Shaping a minibinder for an Rpn family nuclease

How does a small helical protein grip a surface where greasy and charged groups sit side by side? Covering a leucine or methionine tends to favor binding, but covering an arginine or aspartate strips away water that a polar partner should replace. That is the problem posed by this site on a bacterial Rpn family recombination-promoting nuclease/putative transposase.

The target sequence, which may be a single domain of the protein: MANKTNTIQELNLADSFLFGKVMRDTEICRMVLEKILNVPIKKAEFPVTKKFTDIAPDSGDIRLDACINDEQETIYSVEMLCCKDEELLKKARYFQCNIDSDIILSGKRCTKLKKSYIIFICTFDPFSDGRHIYTFENRCLEDLSLTLGDETTEIFLSTKGKKDDVDDEIKDFLAYIENSTDACAQQTSSQLVKAIHKRVTEIKLDKDMEPQYMNLSQMQGGI

The starting minibinder, 63 residues long: MSKKLQKFFYKLLYYLYSGRVDTKQIVIIAKEYFEENNVPLSERKEFEKKMKKNAYSKFSLDQ

In silico complex, binder last:
Amino acid sequence: MANKTNTIQELNLADSFLFGKVMRDTEICRMVLEKILNVPIKKAEFPVTKKFTDIAPDSGDIRLDACINDEQETIYSVEMLCCKDEELLKKARYFQCNIDSDIILSGKRCTKLKKSYIIFICTFDPFSDGRHIYTFENRCLEDLSLTLGDETTEIFLSTKGKKDDVDDEIKDFLAYIENSTDACAQQTSSQLVKAIHKRVTEIKLDKDMEPQYMNLSQMQGGI
Amino acid sequence: MSKKLQKFFYKLLYYLYSGRVDTKQIVIIAKEYFEENNVPLSERKEFEKKMKKNAYSKFSLDQ
């Protein structure tokens, strides 16, 4: 039997460890968000918030958000998902609660709640409608042209889309997620995919990353 | 280290390994936790030593 060690050399961007490390690069994060949202983003950063220092270590497993500072201090939460999860839709609601609570519990008024995007990148089709992208915002049921204006948006991307609903650069990005190879990166003209692949390559060459990956796998497996 | 501090240590390692924080941020987070919880200096030094070993970083509370 060949040894099937889970080394970082075999990972695709679909792996949450590799995705998390790549997205810590603020320029790559900015480019990914800019492309997904089709809006200009000037700067991305990851501020430390109260949720990281919460002394209640039994507060549960809160998925951590990438908080991006742009002109309006919009908050972006991005998560890579490899397996269909029956709790996904309610997890999206839970993540919104965490974003808002982080602001409100710091003693601020509701008028300080920021515009937010909760983004899931899935290697499955979460709604089985064959789309590469699904965007949800609150709207008035009696008049769907009337938005609530609460500044919340949920986006689900799927690598399994079949419809012609996104541009070629997004298609190339989604294809790279499950095939993060030199060959895939060489076949695209996408500057985003090329930048991501350069970072993936740097991470896979970093001697400190393999032990971190192994330690994370043990923490998750020991659950 | 106390049991409470140990839980925080492993939670912070999980954040680092999963890419939710970077090495500069774990210093900030640890210092805020220490002050909020009145963690003794001896336990802070023990925490720092263990974090350097496990984080493969230049973790230092002196910065």

Each design makes one or two swaps in the running best, which is initially this starting sequence. All structures and all shifts in binding here come from computation, not from experiment.

What does R20K+V21I do to the loop between the binder's first two helices? Arg20 makes a backbone hydrogen bond to the target's Arg24, and Val21 rests against the target's Phe52. The design comes out behind in the prediction, with no reliable placement on the target. Both swaps are chemically mild, so the loop may be sensitive to exact shape, but their effects cannot be separated.

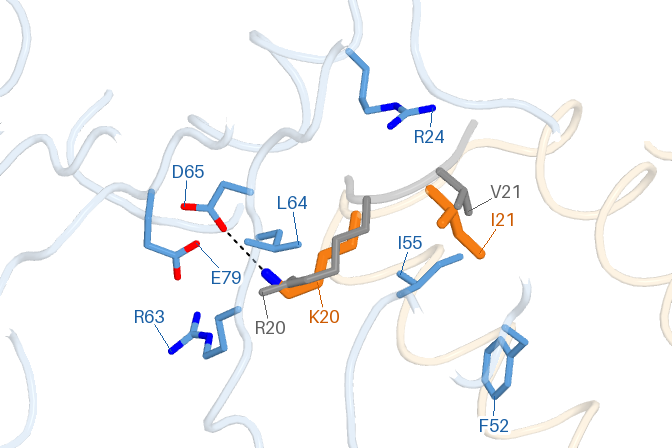
R20K+V21I near the target's Arg24 and Phe52, with old side chains in gray, new ones in orange and target residues in blue. The close-ups each come from a single predicted structure, whose polar contacts are dashed; the discussion ignores those that don't recur across predictions.

How does Y17V fare in the first helix? The binder's Tyr17 lies across the target's Gln212, Asn215, Leu216 and Met219 and hydrogen-bonds to Asn215. The prediction is about level, so tyrosine stays. Valine reaches only Gln212 and Leu216, but the binder shifts and finds new contacts, including its Lys11 with the target's Phe52 and its Tyr15 with the target's Ile55. These may offset the losses.

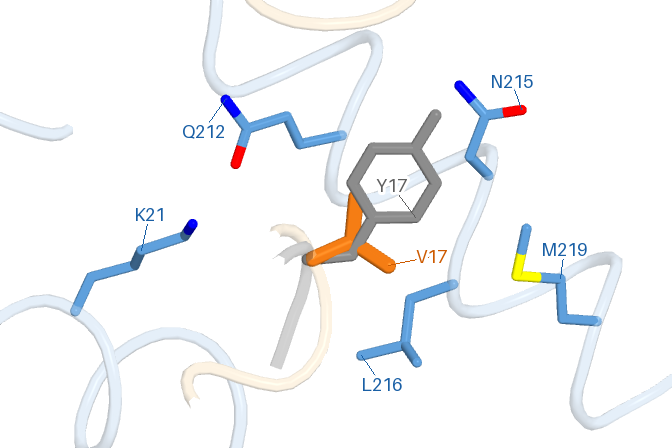
Y17V beside the target's Gln212, Asn215, Leu216 and Met219.

What about E36Y, in the second helix, where the binder's Glu36 only grazes the target's Lys50 and Thr53? This one falls behind in the prediction, and no dependable complex emerges. Such faint contacts do not explain the result, though glutamate may suit an exposed helical position better than an aromatic ring does.

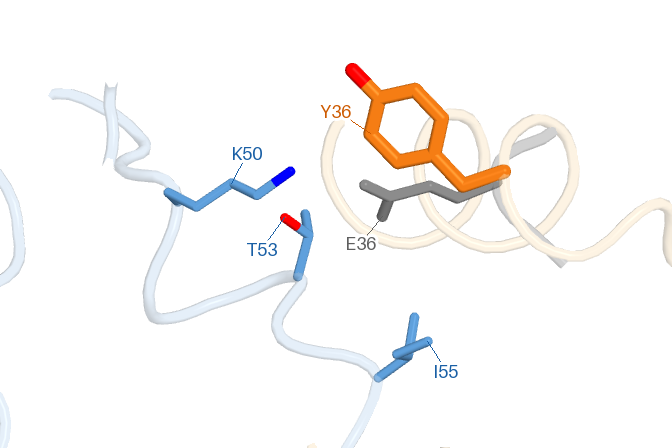
E36Y laid onto the earlier design's pose, near the target's Lys50, Thr53 and Ile55.

What happens with R20L+I29R? The binder's Arg20 bonds through the backbone to the target's Arg24, while Ile29, in the second helix, sits against the target's Val48 and Phe52. The prediction puts the pair behind the running best and gives no trustworthy bound structure. Either removing the loop arginine or pushing a charge against a nonpolar patch could be responsible.

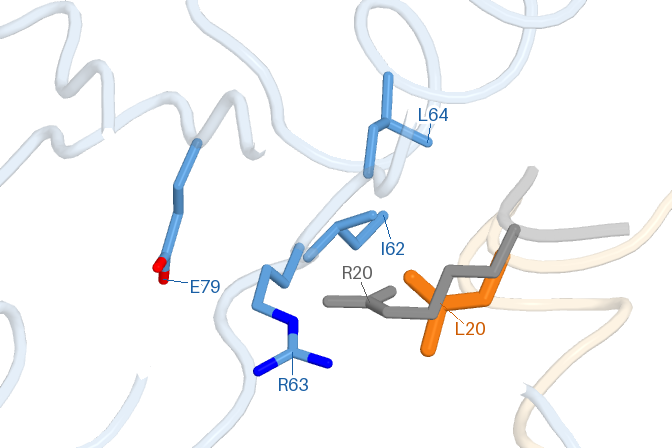
The R20L swap near the target's Ile62, Arg63, Leu64 and Glu79.

Does Y17F change anything? It removes only the hydroxyl of the binder's Tyr17, which hydrogen-bonds to the target's Asn215 and covers its neighbors. The design comes out behind, without a clear predicted binding mode. It is tempting to call the hydrogen bond essential, but valine also lacks it and holds level, so that bond alone cannot be the explanation.

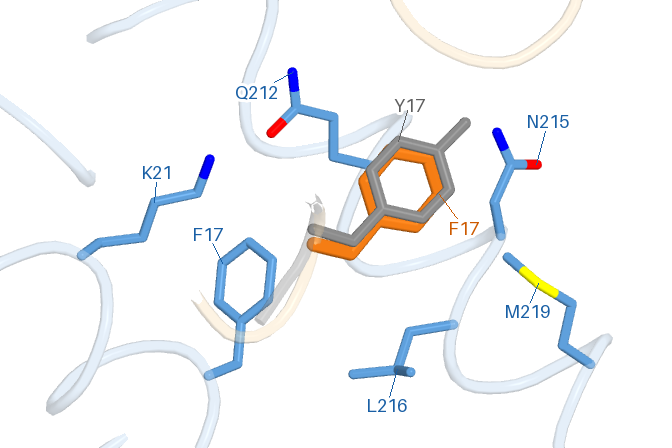
Y17F among the target's Gln212, Asn215, Leu216 and Met219.

Where does D22W land? In the binder's loop, Asp22 forms a salt bridge with the target's Arg24. The swap trails in the prediction, and the binder's position becomes uncertain. Tryptophan can stack against arginine, but here it probably cannot make up for the missing negative charge.

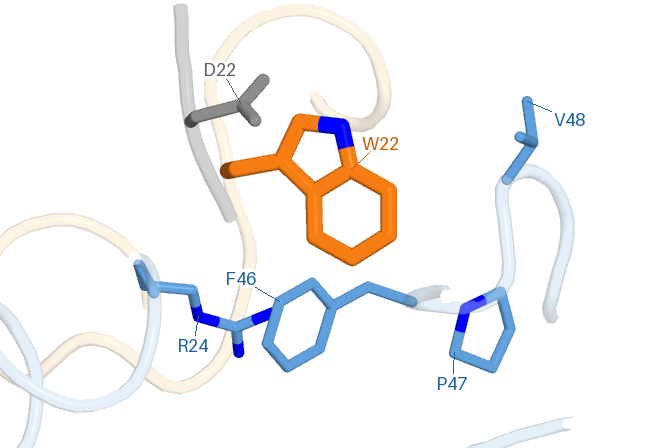
D22W near the target's Arg24, Phe46, Pro47 and Val48.

How does Y17Q compare, putting a flexible amide where the binder's ring meets the target helix from Gln212 to Met219? It ranks behind in the prediction, with no convincing docked arrangement. Glutamine is plausibly a poor partner for the target's Leu216 and Met219. Still, greasiness is not the whole story, since phenylalanine also falls behind and valine does not.

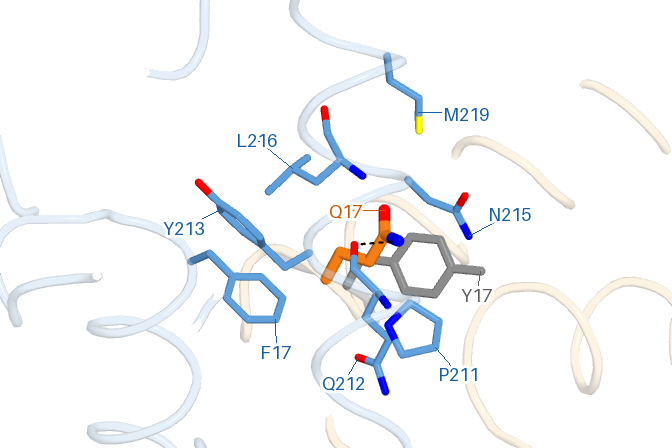
Y17Q facing the target's Gln212, Asn215, Leu216 and Met219.

What does R20I do on its own, at the binder position that makes a backbone hydrogen bond to the target's Arg24? The prediction places it behind and cannot settle on a complex. A backbone bond needs no particular side chain, but branched isoleucine may disfavor the loop's shape. Arginine may also suit the nearby acidic target residues, although the lysine and leucine designs, with their second swaps, cannot confirm this.

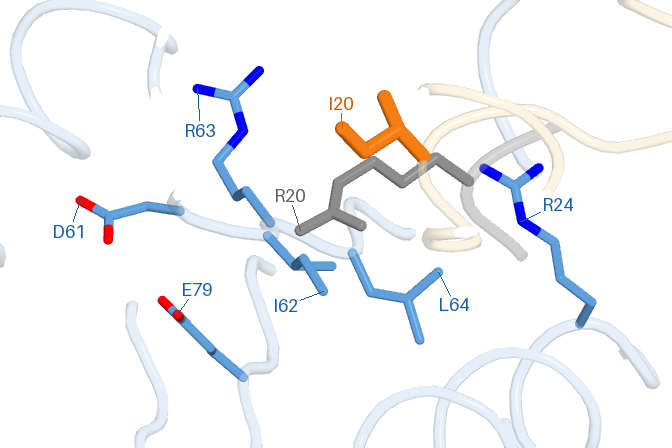
R20I near the target's Arg24, Asp61 and Glu79.

And D22G, which strips the side chain from the binder's salt bridge to the target's Arg24? It comes out behind in the prediction, again with no reliable placement. Glycine may loosen the loop, but because very large and very small replacements both lose ground, the lost charge pair is the simplest shared explanation.

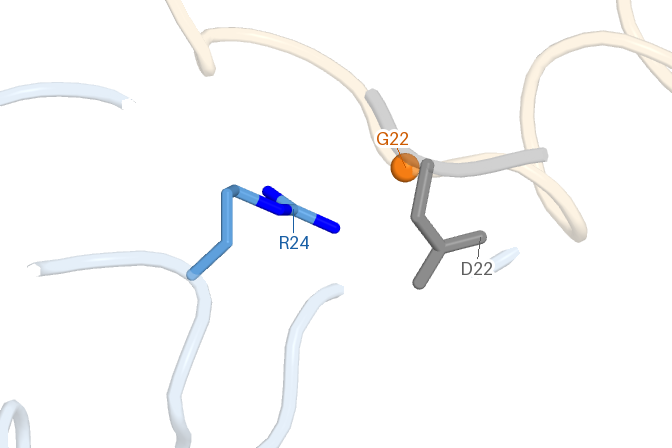
D22G opposite the target's Arg24.

What comes of S18M, in the first helix? The binder's Ser18 just brushes the target's Ser16, Gly20 and Leu216. This design comes out ahead in the prediction and becomes the running best. Met18 packs against Ser16 and Leu216, suggesting that its longer, flexible, nonpolar side chain fills space that serine leaves open.

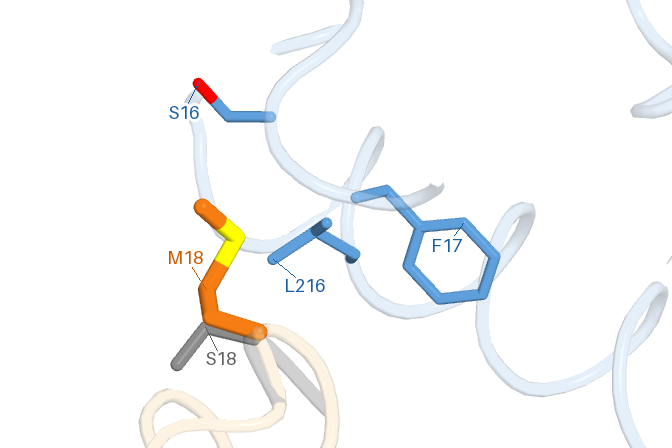
S18M beside the target's Ser16, Phe17 and Leu216.

With Met18 in place, how does Y15N+I29K do? The binder's Tyr15 and Ile29, one on each helix, both lean on the target's Phe52. The pair lands behind in the prediction. Asn15 hardly reaches the target's Ala56, while Lys29 keeps the Phe52 contact and adds a salt bridge to the target's Asp54. Lost aromatic packing may outweigh the new charge pair, though neither swap is tested alone.

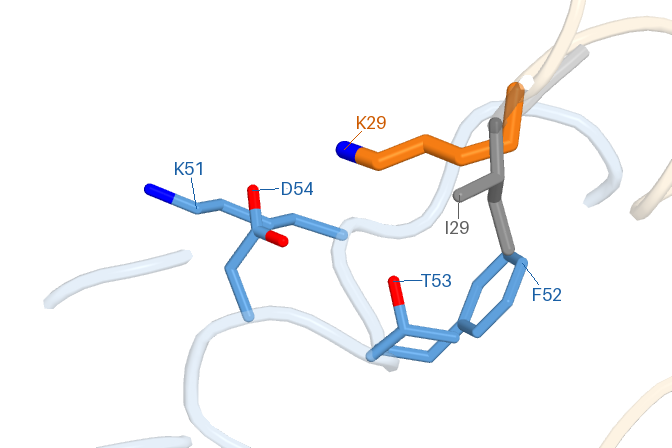
The I29K swap near the target's Phe52 and Asp54.

What is the effect of Y56I, in the loop near the binder's C-terminus? Tyr56 lies against the target's Asp208, Pro211 and Gln212. The prediction puts the swap ahead, and it is carried forward. Ile56 only skims Asp208, but the binder's Ala55 now packs against Gln212 and its Ser57 gains a backbone hydrogen bond to Asp208. Farther off, the binder's Lys11 replaces its Val21 on the target's Phe52, and Met18 leaves the target's Ser16. The smaller side chain may let its neighbors settle closer.

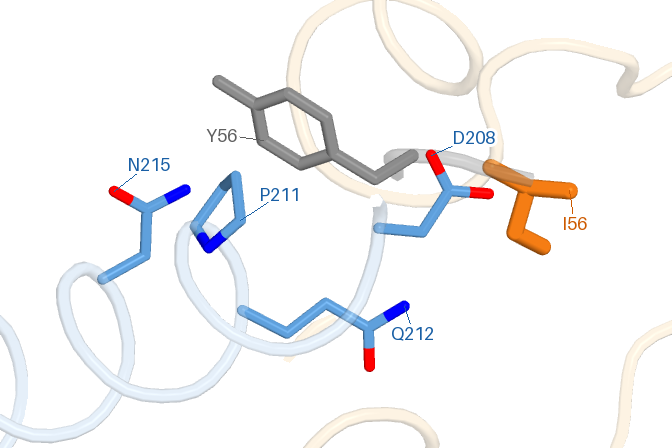
Y56I beside the target's Asp208, Pro211 and Gln212.

Next door, what does A55N do? The binder's Ala55 touches the target's Gln212 and makes a backbone hydrogen bond to it. The predicted result is roughly a tie, so alanine remains. Asn55 keeps that bond and packs against the target's Asp208 and Pro211, while the binder's Asp22 loses some packing against the target's Arg24. The backbone may matter more here than the side chain.

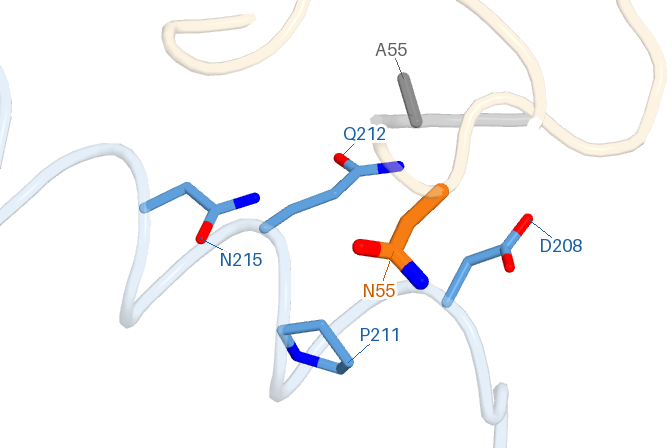
A55N near the target's Asp208, Pro211 and Gln212.

How does Q25E play out in the second helix? The binder's Gln25 hydrogen-bonds to the target's Arg24 and rests on its Val48. The design moves ahead in the prediction and takes over as the running best. Glu25 forms a salt bridge with Arg24, and it also packs against the target's Thr49, hydrogen-bonding to both its side chain and its backbone. The likely advantage is a complementary charge with almost no change in size. The binder's Ala55 also shifts its packing toward the target's Asp208 and Pro211.

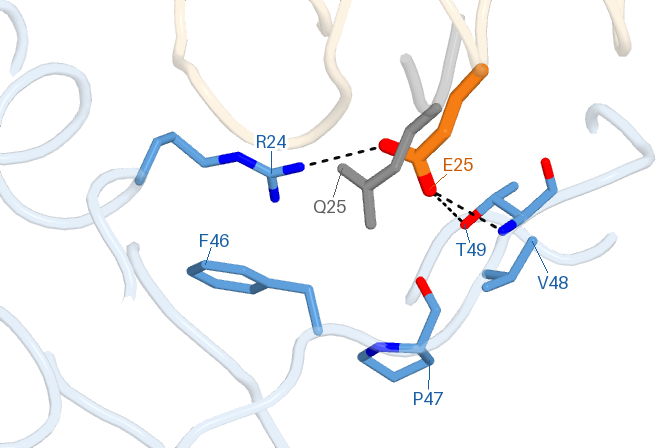
Q25E with the target's Arg24, Val48 and Thr49.

What about I26A+E32H, in the same helix? The binder's Ile26 has no lasting contact with the target, and its Glu32 lies against the target's Lys51. Together the swaps come out ahead in the prediction, and both are kept. Neither new residue touches the target consistently, and packing is lost between the binder's Glu25 and Ile29 and the target's Thr49 and Phe52, respectively. The contacts do not explain the gain, and neither swap can be credited alone.

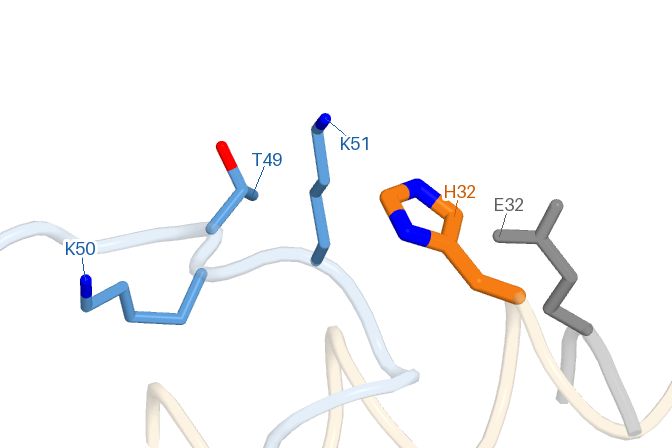
The E32H swap near the target's Thr49, Lys50 and Lys51.

What follows from G19L, just past the first helix, where the binder's Gly19 lightly touches the target's Gly20 and Arg24? It comes out far behind in the prediction. Leu19 packs against the target's Gly20 and Lys21, but the backbone hydrogen bonds from the binder's Leu16 to Lys21 and from its Arg20 to Arg24 disappear. The added bulk probably props the binder's backbone away from the target, or distorts a turn that relies on glycine's flexibility.

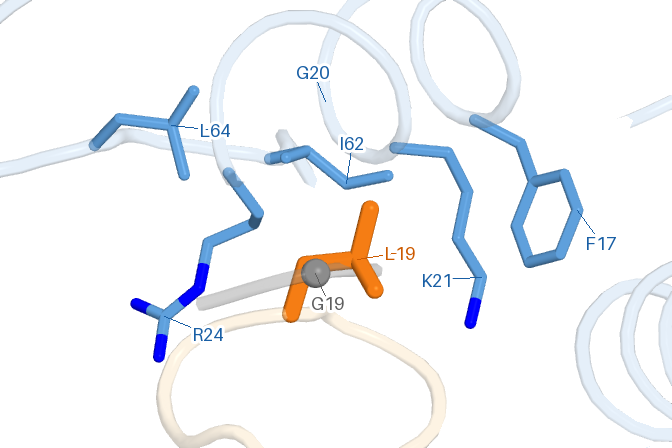
G19L beside the target's Gly20, Lys21 and Arg24.

How does S57K fare, given that the binder's loop residue Ser57 hydrogen-bonds to the target's Asp208 through both backbone and side chain? The prediction leaves it behind the running best. Despite its opposite charge, Lys57 makes only glancing contact with Asp208, and the binder's Ala55 loses its packing there too. Contacts gained elsewhere, such as a hydrogen bond from the binder's Arg20 to the backbone of the target's Asp61, apparently do not replace serine's close fit.

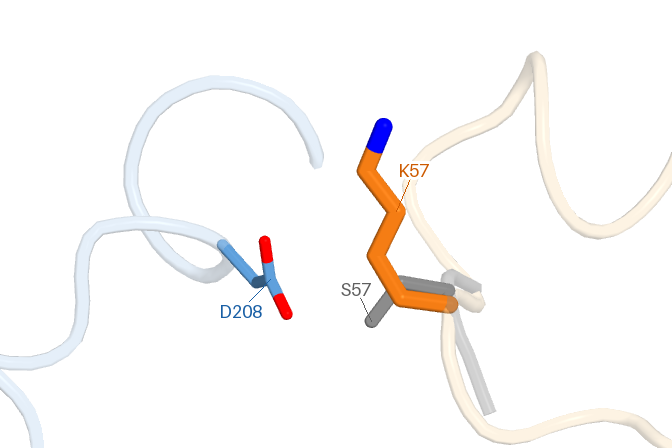
S57K opposite the target's Asp208.

The best design overall carries S18M+Q25E+I26A+E32H+Y56I. It comes out far ahead of the start in the prediction, and its interface is modelled with confidence.

Its sequence: MSKKLQKFFYKLLYYLYMGRVDTKEAVIIAKHYFEENNVPLSERKEFEKKMKKNAISKFSLDQ

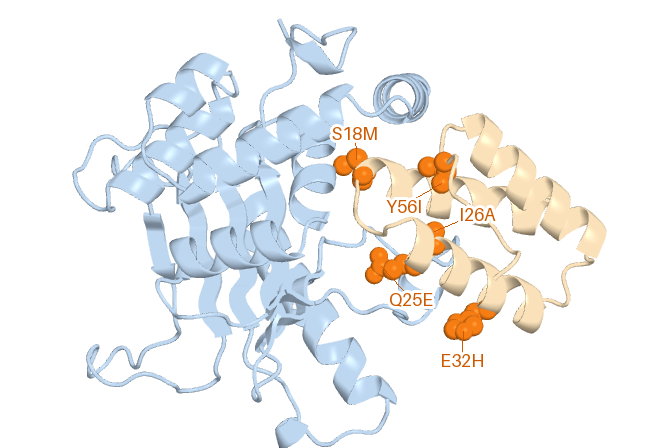
The whole final complex, with the target in pale blue, the binder in pale orange and side chains that differ from the start as orange spheres.

So what does this target want? The predictions favor a nonpolar face on the binder's first helix, with Leu13, Tyr14, Tyr17 and Met18 covering the target's Leu216 and Met219, and the binder's Lys11 and Tyr15 resting on the target's Ile55. Position 18 does better with methionine than with serine. At position 17, tyrosine adds a hydrogen bond to the target's Asn215, and of the replacements tried only valine keeps pace.

Around the target's Arg24, they favor acidic side chains at binder positions 22 and 25, along with Gly19 and Arg20 in a loop that brings the backbone close enough to hydrogen-bond. Near the target's Asp208 and Gln212, they favor a compact residue at binder position 55, isoleucine over tyrosine at 56 and serine at 57.

They disfavor bulk at binder position 19, loss of the acid at 22, tyrosine at 36 and polar replacements at 15 and 29 together. An opposite charge is no guarantee of stronger predicted binding either: it appears to help where it pairs closely, as Glu25 does, and not where it displaces well-placed hydrogen bonds, as Lys57 does.